# Substitutions in an Antibody Fv Designed Against a PemK-like Toxin

The target was the PemK-like, MazF-like toxin of a *Sphingomonas* type II toxin-antitoxin system.

Target sequence (residues cited without a prefix): MEDEILRGDVVSAAIGSGFGGKPRPFIAVQSDRYPTDRVILVGCTSVIDAQFPFRPVLLPLPTNGLELRCQVMIDIPVSSYRSKISRRIGRLNASELAEIDSALLIVLGFADV

Starting Fv (heavy chain H: and light chain L:, each numbered sequentially): VH: QVQLQESGGDLVKPGGSLRLSCAASGFIIIFYAMNWVRQAPGKGLEWLSSIFGARGITNYADSVKGRFTISRDNAKNSLYLQMNSLRAEDTAVYYCARNQYPGSLLSPLEYWGQGTLVTVSS VL: QSALTQPPSASGSPGQSVTISCTGTSSDVVGLEYVSWYQQHPGKAPKLMIYEASKRPSGVPDRFSGSKSGNTASLTVSGLQAEDEADYFCSSHTANDNTVFGGGTKLTVL

Folding the sequences together gives this model.
């Protein structure tokens, strides 16, 4: 079992109603300074919907473990027990994580935009 | 309906300065990486700079680092390039360009303006 | 020196196929799965023709195709037409995600 889920990790999990119980990629966005029995995640969808320009798009890289281009649903954060996470499949690089951080700041209303 | 329109190209002397503008319409500039690319007469394309993210993270090609500054005004939905210490080799058509997807630096430059000519000559 | 190498020219007759190569040097290119190709007619801005090595944007004819093998990407233009005469640039990214362009290939339709 993986010892710890760190911020920026890409994980496979079957979380949230409406997903049909199928594993999907999620990105851990919870600060490593505040470990709890749950982790805050944002899910990925392979449907790139132009109606949501505030959702960043990630491209597959060997390092991030994604198989398809995906839209990150940063407007729908979820909290999940660490035991619900199937595995770590990769990790975001600094540029990718900066794009997620930017999107979170904007959508959560912390950026002046 | 996405459109980019550069302006501010002019004739300037070596050592001079010039500020280019790029007005964007049909999308909200803060969600995309924005780029400046130039093309010297009869030459290829040279990427110069990008800006992305809410904090305005910038990157520069070595050829212009320290002389050029990319910036944007989110309220005006506009991108800028401040060019200082201009040299003859900076003579080019300057394009602004947007990456294909929001928040994706590895996506291609899908939308381009028509370019603005900068001539650096005595 | 460009991190992406293209032949400076290519040519073909109408109806034929032409392939333009784009070879990454080993040091700064992230690989070619995110190679893109741009067409540029004289006096015009570049137009995206291929992205993600082999995908076409909407409105690009299917006679334009892309592929990669090892550290070489290829653009193939089949059924060559007079309007295909243009400069073609490949593009990829450095390890820092900065965009880089190949030196360009002038395609002449004979």
């Amino acid at each position: 079992m993986e010892d710890e889920i760190l911020r920026g990790d890409v994980v496979s999990a079957a979380i949230g109603s409406g997903f049909g119980g199928k594993p999907r990629p999620f990105i851990a966005v919870q600060s490593d300074r505040y470990p709890t029995d749950r982790v805050i995640l944002v899910g990925c969808t392979s449907v790139i919907d132009a109606q949501f320009p505030f959702r960043p798009v990630l491209l597959p890289l060997p390092t991030n473990g994604l198989e398809l281009r995906c839209q990150v649903m940063i407007d729908i954060p979820v909290s999940s027990y660490r035991s619900k996470i199937s595995r770590r499949i990769g990790r975001l690089n600094a540029s990718e994580l900066a794009e997620i951080d930017s999107a979170l700041l904007i959508v959560l209303g912390f950026a002046d935009v | 309906q996405v459109q980019l329109q550069e302006s501010g190209g002019d004739l300037v002397k070596p050592g001079g300065s010039l500020r280019l503008s790029c007005a964007a319409s049909g999308f909200i500039i803060i969600f995309y990486a924005m780029n400046w690319v130039r093309q010297a007469p009869g030459k290829g394309l040279e990427w110069l700079s990008s800006i992305f993210g809410a904090r305005g993270i910038t990157n520069y090609a070595d050829s212009v680092k320290g002389r050029f500054t990319i910036s944007r005004d989110n309220a005006k939905n506009s991108l800028y390039l401040q060019m200082n210490s201009l040299r003859a080799e900076d003579t080019a058509v300057y394009y602004c360009a947007r990456n294909q997807y929001p928040g994706s630096l590895l996506s291609p430059l899908e939308y381009w303006g028509q370019g603005t000519l900068v001539t650096v000559s005595s | 020196q460009s991190a992406l190498t293209q032949p400076p020219s290519a040519s073909g007759s109408p109806g034929q196929s032409v392939t333009i190569s784009c070879t990454g040097t080993s040091s700064d290119v992230v690989g070619l799965e995110y190679v893109s190709w741009y067409q540029q007619h004289p006096g015009k801005a570049p137009k995206l023709m291929i992205y993600e090595a082999s995908k076409r944007p909407s409105g690009v004819p299917d006679r334009f195709s892309g592929s990669k093998s090892g550290n070489t990407a290829s653009l193939t233009v089949s059924g060559l037409q007079a309007e295909d005469e243009a400069d073609y640039f490949c593009s990829s990214h450095t390890a820092n995600d900065n965009t880089v362009f190949g030196g360009g290939t002038k395609l002449t339709v004979l």

All structures and binding effects described here were computed, and none was measured.

## 1. Substitutions at H:52 and L:52

For predicted binding, changing H:phenylalanine 52 to leucine and L:glutamate 52 to valine was very harmful. In the starting design, the first template, H:Phe52 lay against Glu99 and L:Glu52 formed a salt bridge with Arg69. Valine cannot pair with that charge, but the variant could not be placed reliably on the target, so the cause remained uncertain.

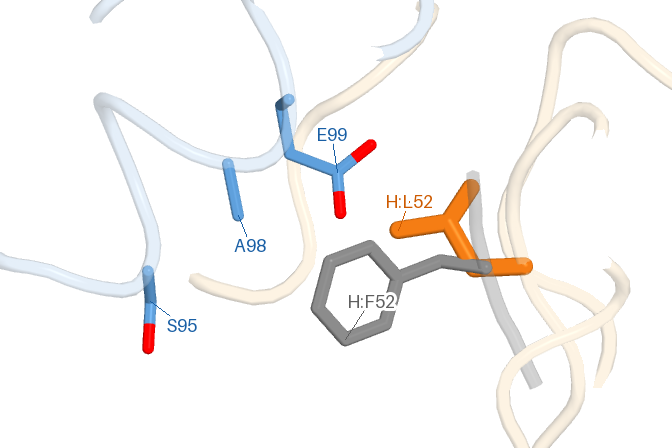
H:Phe52 to leucine near Ser95, Ala98 and Glu99, with the old side chain gray, the new one orange and target residues blue. Dashes in these pictures mark polar contacts in a single prediction; the discussion ignores those that don't recur across predictions.

## 2. Substitutions at H:103 and L:32

Changing H:glycine 103 to phenylalanine and L:leucine 32 to phenylalanine raised predicted binding. The glycine, in CDR-H3, had only grazed the target. The new ring nestled between loop residues Phe54 and Pro56 and helical residues Glu99, Ser102, Ala103 and Ile106, while H:Ser104 gained a hydrogen bond to the Val57 backbone. Neither residue at L:32 made steady contact, so filling this largely nonpolar pocket was the likelier explanation. This design became the template.

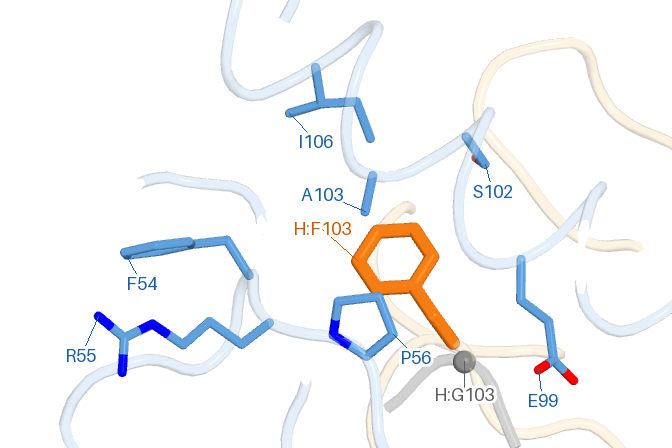
H:Gly103 to phenylalanine among Phe54, Pro56, Glu99, Ser102, Ala103 and Ile106.

## 3. Substitutions at H:53 and L:55

The variant changing H:glycine 53 to asparagine and L:lysine 55 to isoleucine had stronger predicted binding than the template. Where glycine had brushed Ser102, the asparagine amide in CDR-H2 hydrogen-bonded to Glu99 and the Ala98 backbone. Isoleucine also removed a positive charge from beside Arg69. Either effect could have outweighed the packing lost at H:Phe52 and H:Ala54, and both substitutions were carried forward.

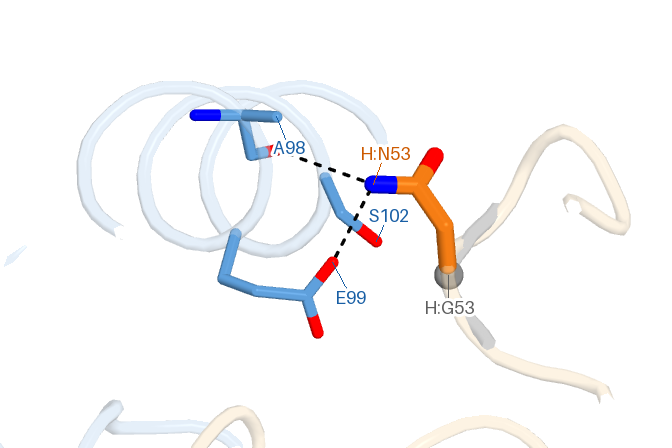
H:Gly53 to asparagine beside Ala98, Glu99 and Ser102.

## 4. Substitutions at H:53 and H:103

According to the model, changing H:asparagine 53 to glycine and H:phenylalanine 103 to tyrosine likely diminished binding. The reversion gave up the hydrogen bonds to Ala98 and Glu99, although neighbouring packing returned. Tyrosine kept the ring's contacts and also reached Arg55 and Glu99, but its hydroxyl gained no hydrogen bond. The missing amide or a poorly accommodated hydroxyl could account for the decline, and the template was retained.

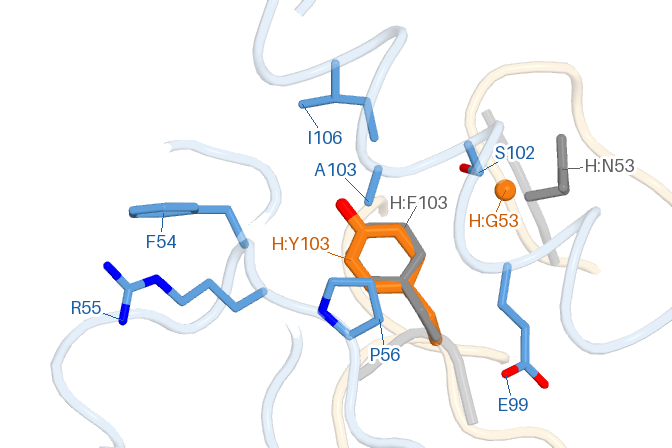
H:Phe103 to tyrosine and H:Asn53 to glycine, with Phe54, Arg55, Pro56, Glu99 and Ser102.

## 5. Substitutions at H:30 and H:102

With H:isoleucine 30 changed to leucine and H:proline 102 to alanine, the Fv was predicted to bind far worse. Leucine preserved the CDR-H1 contacts with Ile106 and Val113. Alanine kept the backbone hydrogen bond with Val57 but lost proline's contact with Pro53, and H:Tyr101 no longer hydrogen-bonded to Arg69. Proline may have stiffened CDR-H3 in a useful shape, though its role was not isolated. Neither substitution was kept.

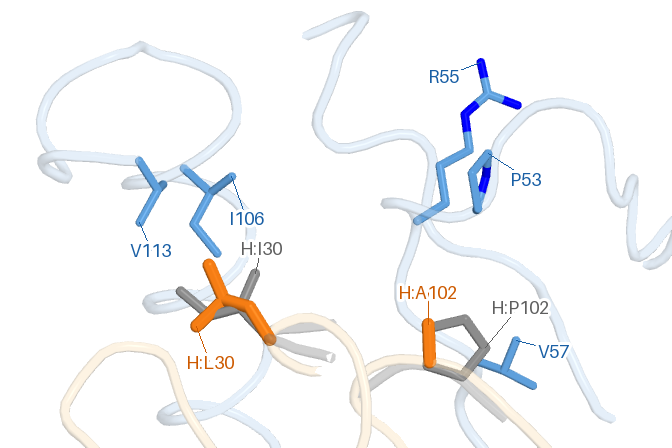
H:Pro102 to alanine and H:Ile30 to leucine, with Pro53, Val57, Ile106 and Val113.

## 6. Substitutions at H:32 and H:54

Changing H:tyrosine 32 to lysine and H:alanine 54 to proline was highly detrimental to modelled binding. Lysine lost the tyrosine's slight contact with Pro53. Proline still touched Ser102 and Ile106 and reached Ala111, but it has no backbone NH to donate, and the hydrogen bond to Ser102 disappeared. Those of adjacent H:Asn53 vanished too, suggesting that CDR-H2 had been displaced. The template stood.

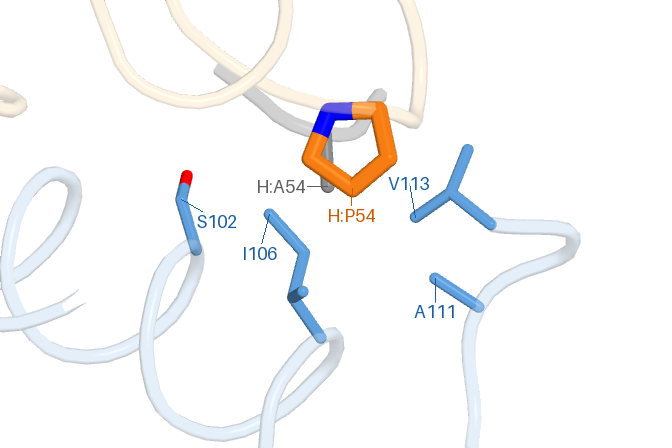
H:Ala54 to proline beside Ser102, Ile106, Ala111 and Val113.

## 7. Substitutions at H:52 and H:101

On changing H:phenylalanine 52 to leucine and H:tyrosine 101 to aspartate, computed binding fell steeply. Tyrosine had spanned Ile48, Val57 and Arg69. Aspartate formed a salt bridge with Arg69 and still met Val57 but left Ile48, so charge may have been a poor replacement for aromatic surface. Leucine pressed more closely against Glu99, while H:Asn53 lost its hydrogen bonds. Since this leucine also appeared in design 1, it may have contributed. Both substitutions were discarded.

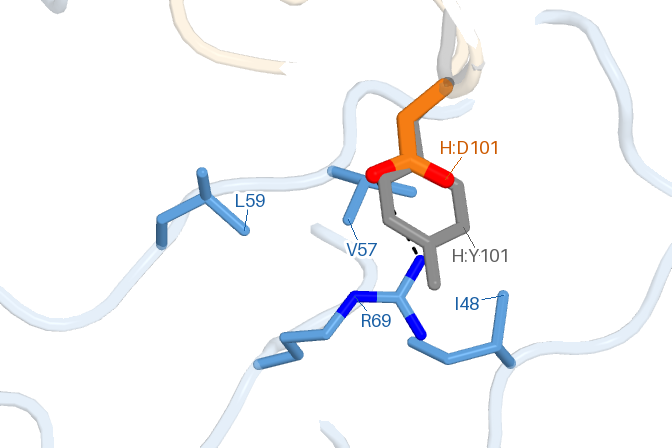
H:Tyr101 to aspartate near Ile48, Val57, Leu59 and Arg69.

## 8. Substitutions at H:54 and H:107

For the variant changing H:alanine 54 to leucine and H:serine 107 to threonine, predicted binding exceeded that of the template. Leucine preserved the backbone hydrogen bond to Ser102 and extended alanine's contacts with Ser102 and Ile106 to the target's Leu105 and Ala111. H:Asn53 also gained a hydrogen bond to Ser102, although H:Tyr101 lost its own to Arg69. Threonine, like serine, only skimmed Leu59, making better hydrophobic coverage at H:54 the more plausible cause. This design became the template.

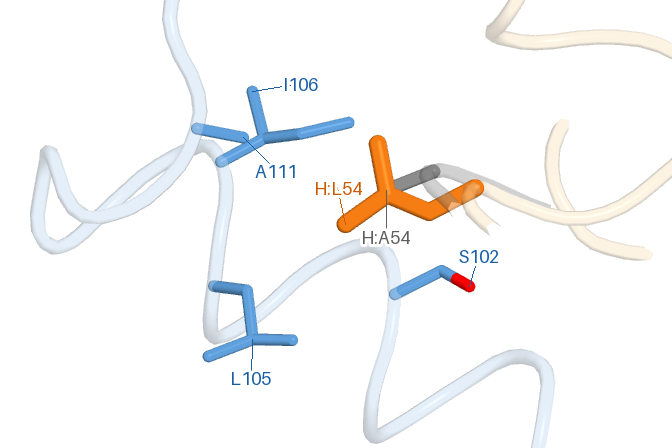
H:Ala54 to leucine against the target's Ser102, Leu105, Ile106 and Ala111.

## 9. Substitutions at H:33 and L:95

The model indicated that changing H:alanine 33 to valine and L:alanine 95 to asparagine likely had little effect on binding. Neither position contacted the target steadily, before or after, and the gains and losses of packing elsewhere apparently balanced. The template was left unchanged.

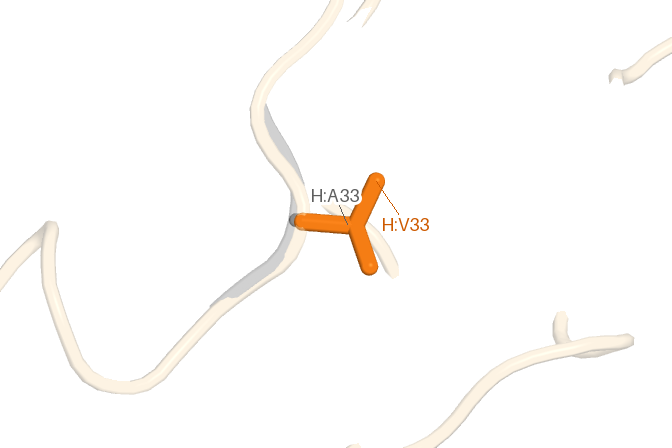
H:Ala33 to valine, with no target residue close enough to be drawn.

## 10. Substitutions at H:101 and L:52

After H:tyrosine 101 was changed to phenylalanine and L:glutamate 52 to isoleucine, the Fv bound worse in the prediction. Phenylalanine maintained the contacts with Ile48, Val57 and Arg69, whereas isoleucine abolished the salt bridge to Arg69. A new hydrogen bond from L:Tyr51 to that arginine apparently did not compensate. Together with design 1, this suggested a preference for an acid at L:52. The substitutions were dropped.

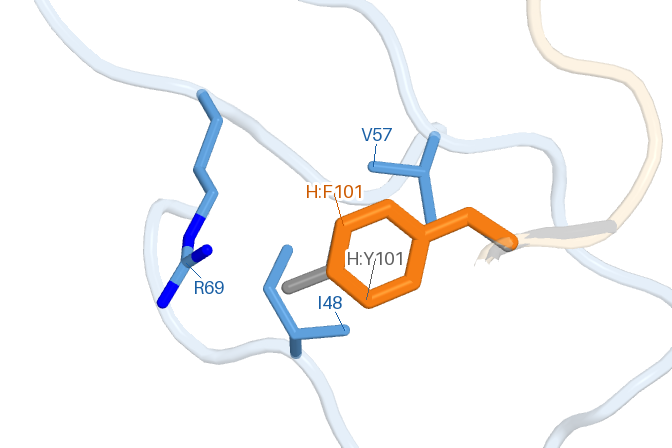
H:Tyr101 to phenylalanine beside Ile48, Val57 and Arg69.

## 11. Substitutions at H:53 and H:103

For predicted binding, changing H:asparagine 53 to methionine and H:phenylalanine 103 to alanine was severely damaging. Methionine rested against Ala98 and Glu99 without reproducing the amide's hydrogen bonds. Alanine reached only Pro56 and Glu99, vacating much of the pocket. The hydrogen bonds from H:Leu54 to Ser102 and H:Ser104 to Val57 were also lost, suggesting that both loops had loosened. The template was kept.

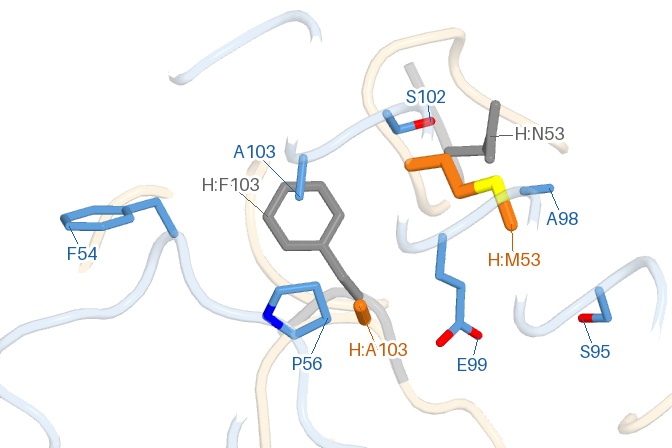
H:Phe103 to alanine and H:Asn53 to methionine, with Phe54, Pro56, Ala98, Glu99 and Ser102.

## 12. Substitutions at H:103 and L:34

Changing H:phenylalanine 103 to asparagine and L:tyrosine 34 to valine sharply lowered predicted binding. No dependable binding geometry emerged, so the new contacts were unknown. Asparagine would be expected to suit the nonpolar pocket poorly, and valine could not replace the CDR-L1 tyrosine, which had covered Leu59 and hydrogen-bonded to the Pro60 backbone. Neither was adopted.

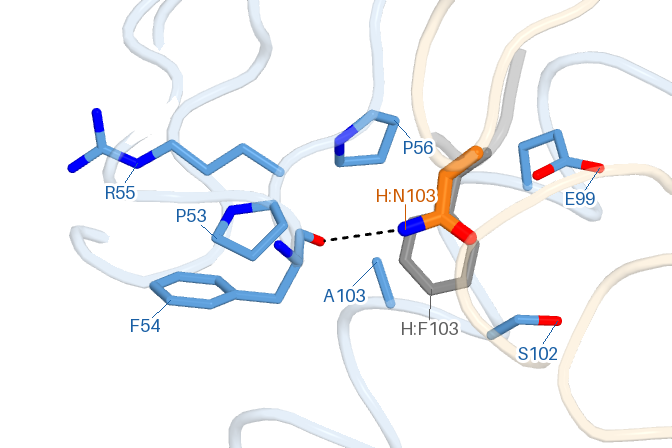
H:Phe103 to asparagine near Phe54, Pro56, Glu99, Ser102 and Ala103.

## 13. Substitutions at H:53 and H:105

The variant changing H:asparagine 53 to lysine and H:leucine 105 to serine had much weaker modelled binding than the template. Lysine formed a salt bridge with Glu99 and a hydrogen bond to Ser95, but gave up the bonds to Ala98 and Ser102. Serine lost the leucine's packing against Ser95 and Glu96. The new charge pair seemingly could not offset these losses, and the template remained.

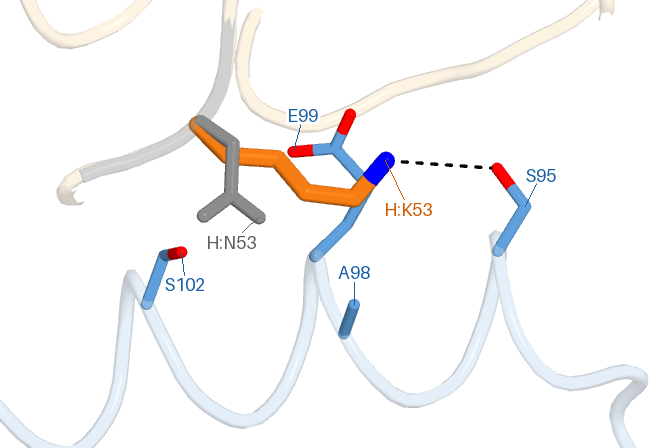
H:Asn53 to lysine beside Ser95, Ala98, Glu99 and Ser102.

## 14. Substitutions at H:103 and L:51

By the model's account, changing H:phenylalanine 103 to lysine and L:tyrosine 51 to aspartate likely reduced binding greatly. Lysine paired with Glu99 and hydrogen-bonded to Ser102, while the framework aspartate turned a marginal contact with Arg69 into a salt bridge. However, lysine lost touch with Phe54 and Ile106, and both H:Asn53 and H:Leu54 lost hydrogen bonds to Ser102. Burying a charge in place of the ring was probably costly. Neither substitution was retained.

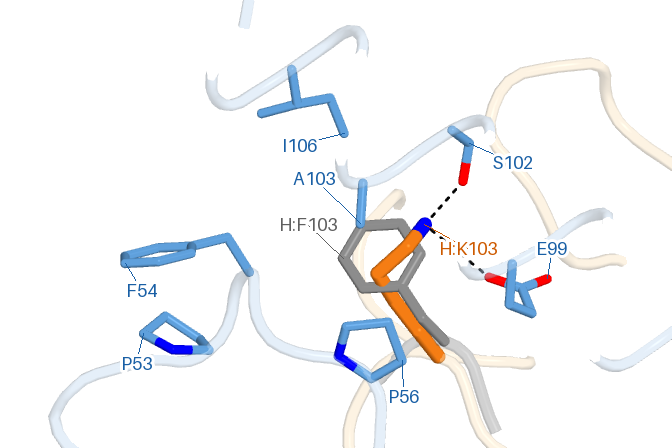
H:Phe103 to lysine among Phe54, Pro56, Glu99, Ser102, Ala103 and Ile106.

## The resulting Fv and the target's preferences

Design 8 was the best overall, with a confidently modelled interface and far better predicted binding than the start. It carried H:Asn53, H:Leu54, H:Phe103, H:Thr107, L:Phe32 and L:Ile55.

Its sequence: VH: QVQLQESGGDLVKPGGSLRLSCAASGFIIIFYAMNWVRQAPGKGLEWLSSIFNLRGITNYADSVKGRFTISRDNAKNSLYLQMNSLRAEDTAVYYCARNQYPFSLLTPLEYWGQGTLVTVSS VL: QSALTQPPSASGSPGQSVTISCTGTSSDVVGFEYVSWYQQHPGKAPKLMIYEASIRPSGVPDRFSGSKSGNTASLTVSGLQAEDEADYFCSSHTANDNTVFGGGTKLTVL

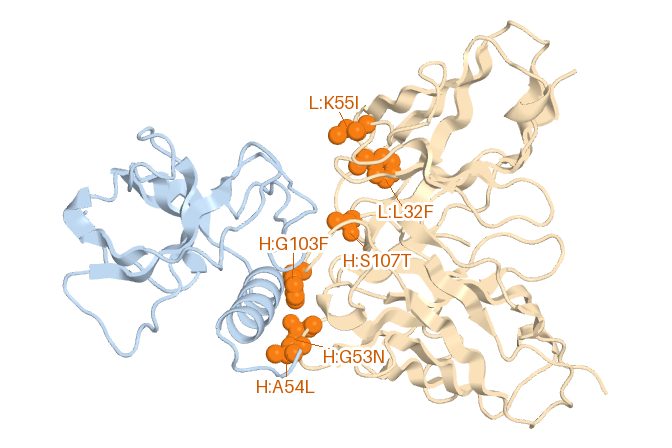
The final complex, with the target pale blue, the Fv pale orange and side chains differing from the start as orange spheres.

Because substitutions came in pairs, preferences at single positions were inferred. The predictions favored phenylalanine at H:103, between the target's Phe54–Pro56 loop and its helix. Along that helix they favored asparagine at H:53 for hydrogen bonding, and leucine at H:54 for covering the target's Leu105, Ile106 and Ala111 while keeping a backbone NH for Ser102. Around Arg69, they favored an aromatic H:101, an acidic L:52 and an uncharged L:55. H:Phe31, H:Pro102, H:Ser104, H:Leu105, H:Leu106 and L:Tyr34 supplied further packing or hydrogen bonds to the target backbone.

The predictions argued against small, polar or charged residues at H:103, proline at H:54, leucine at H:52, and trading close packing or established hydrogen bonds for new salt bridges.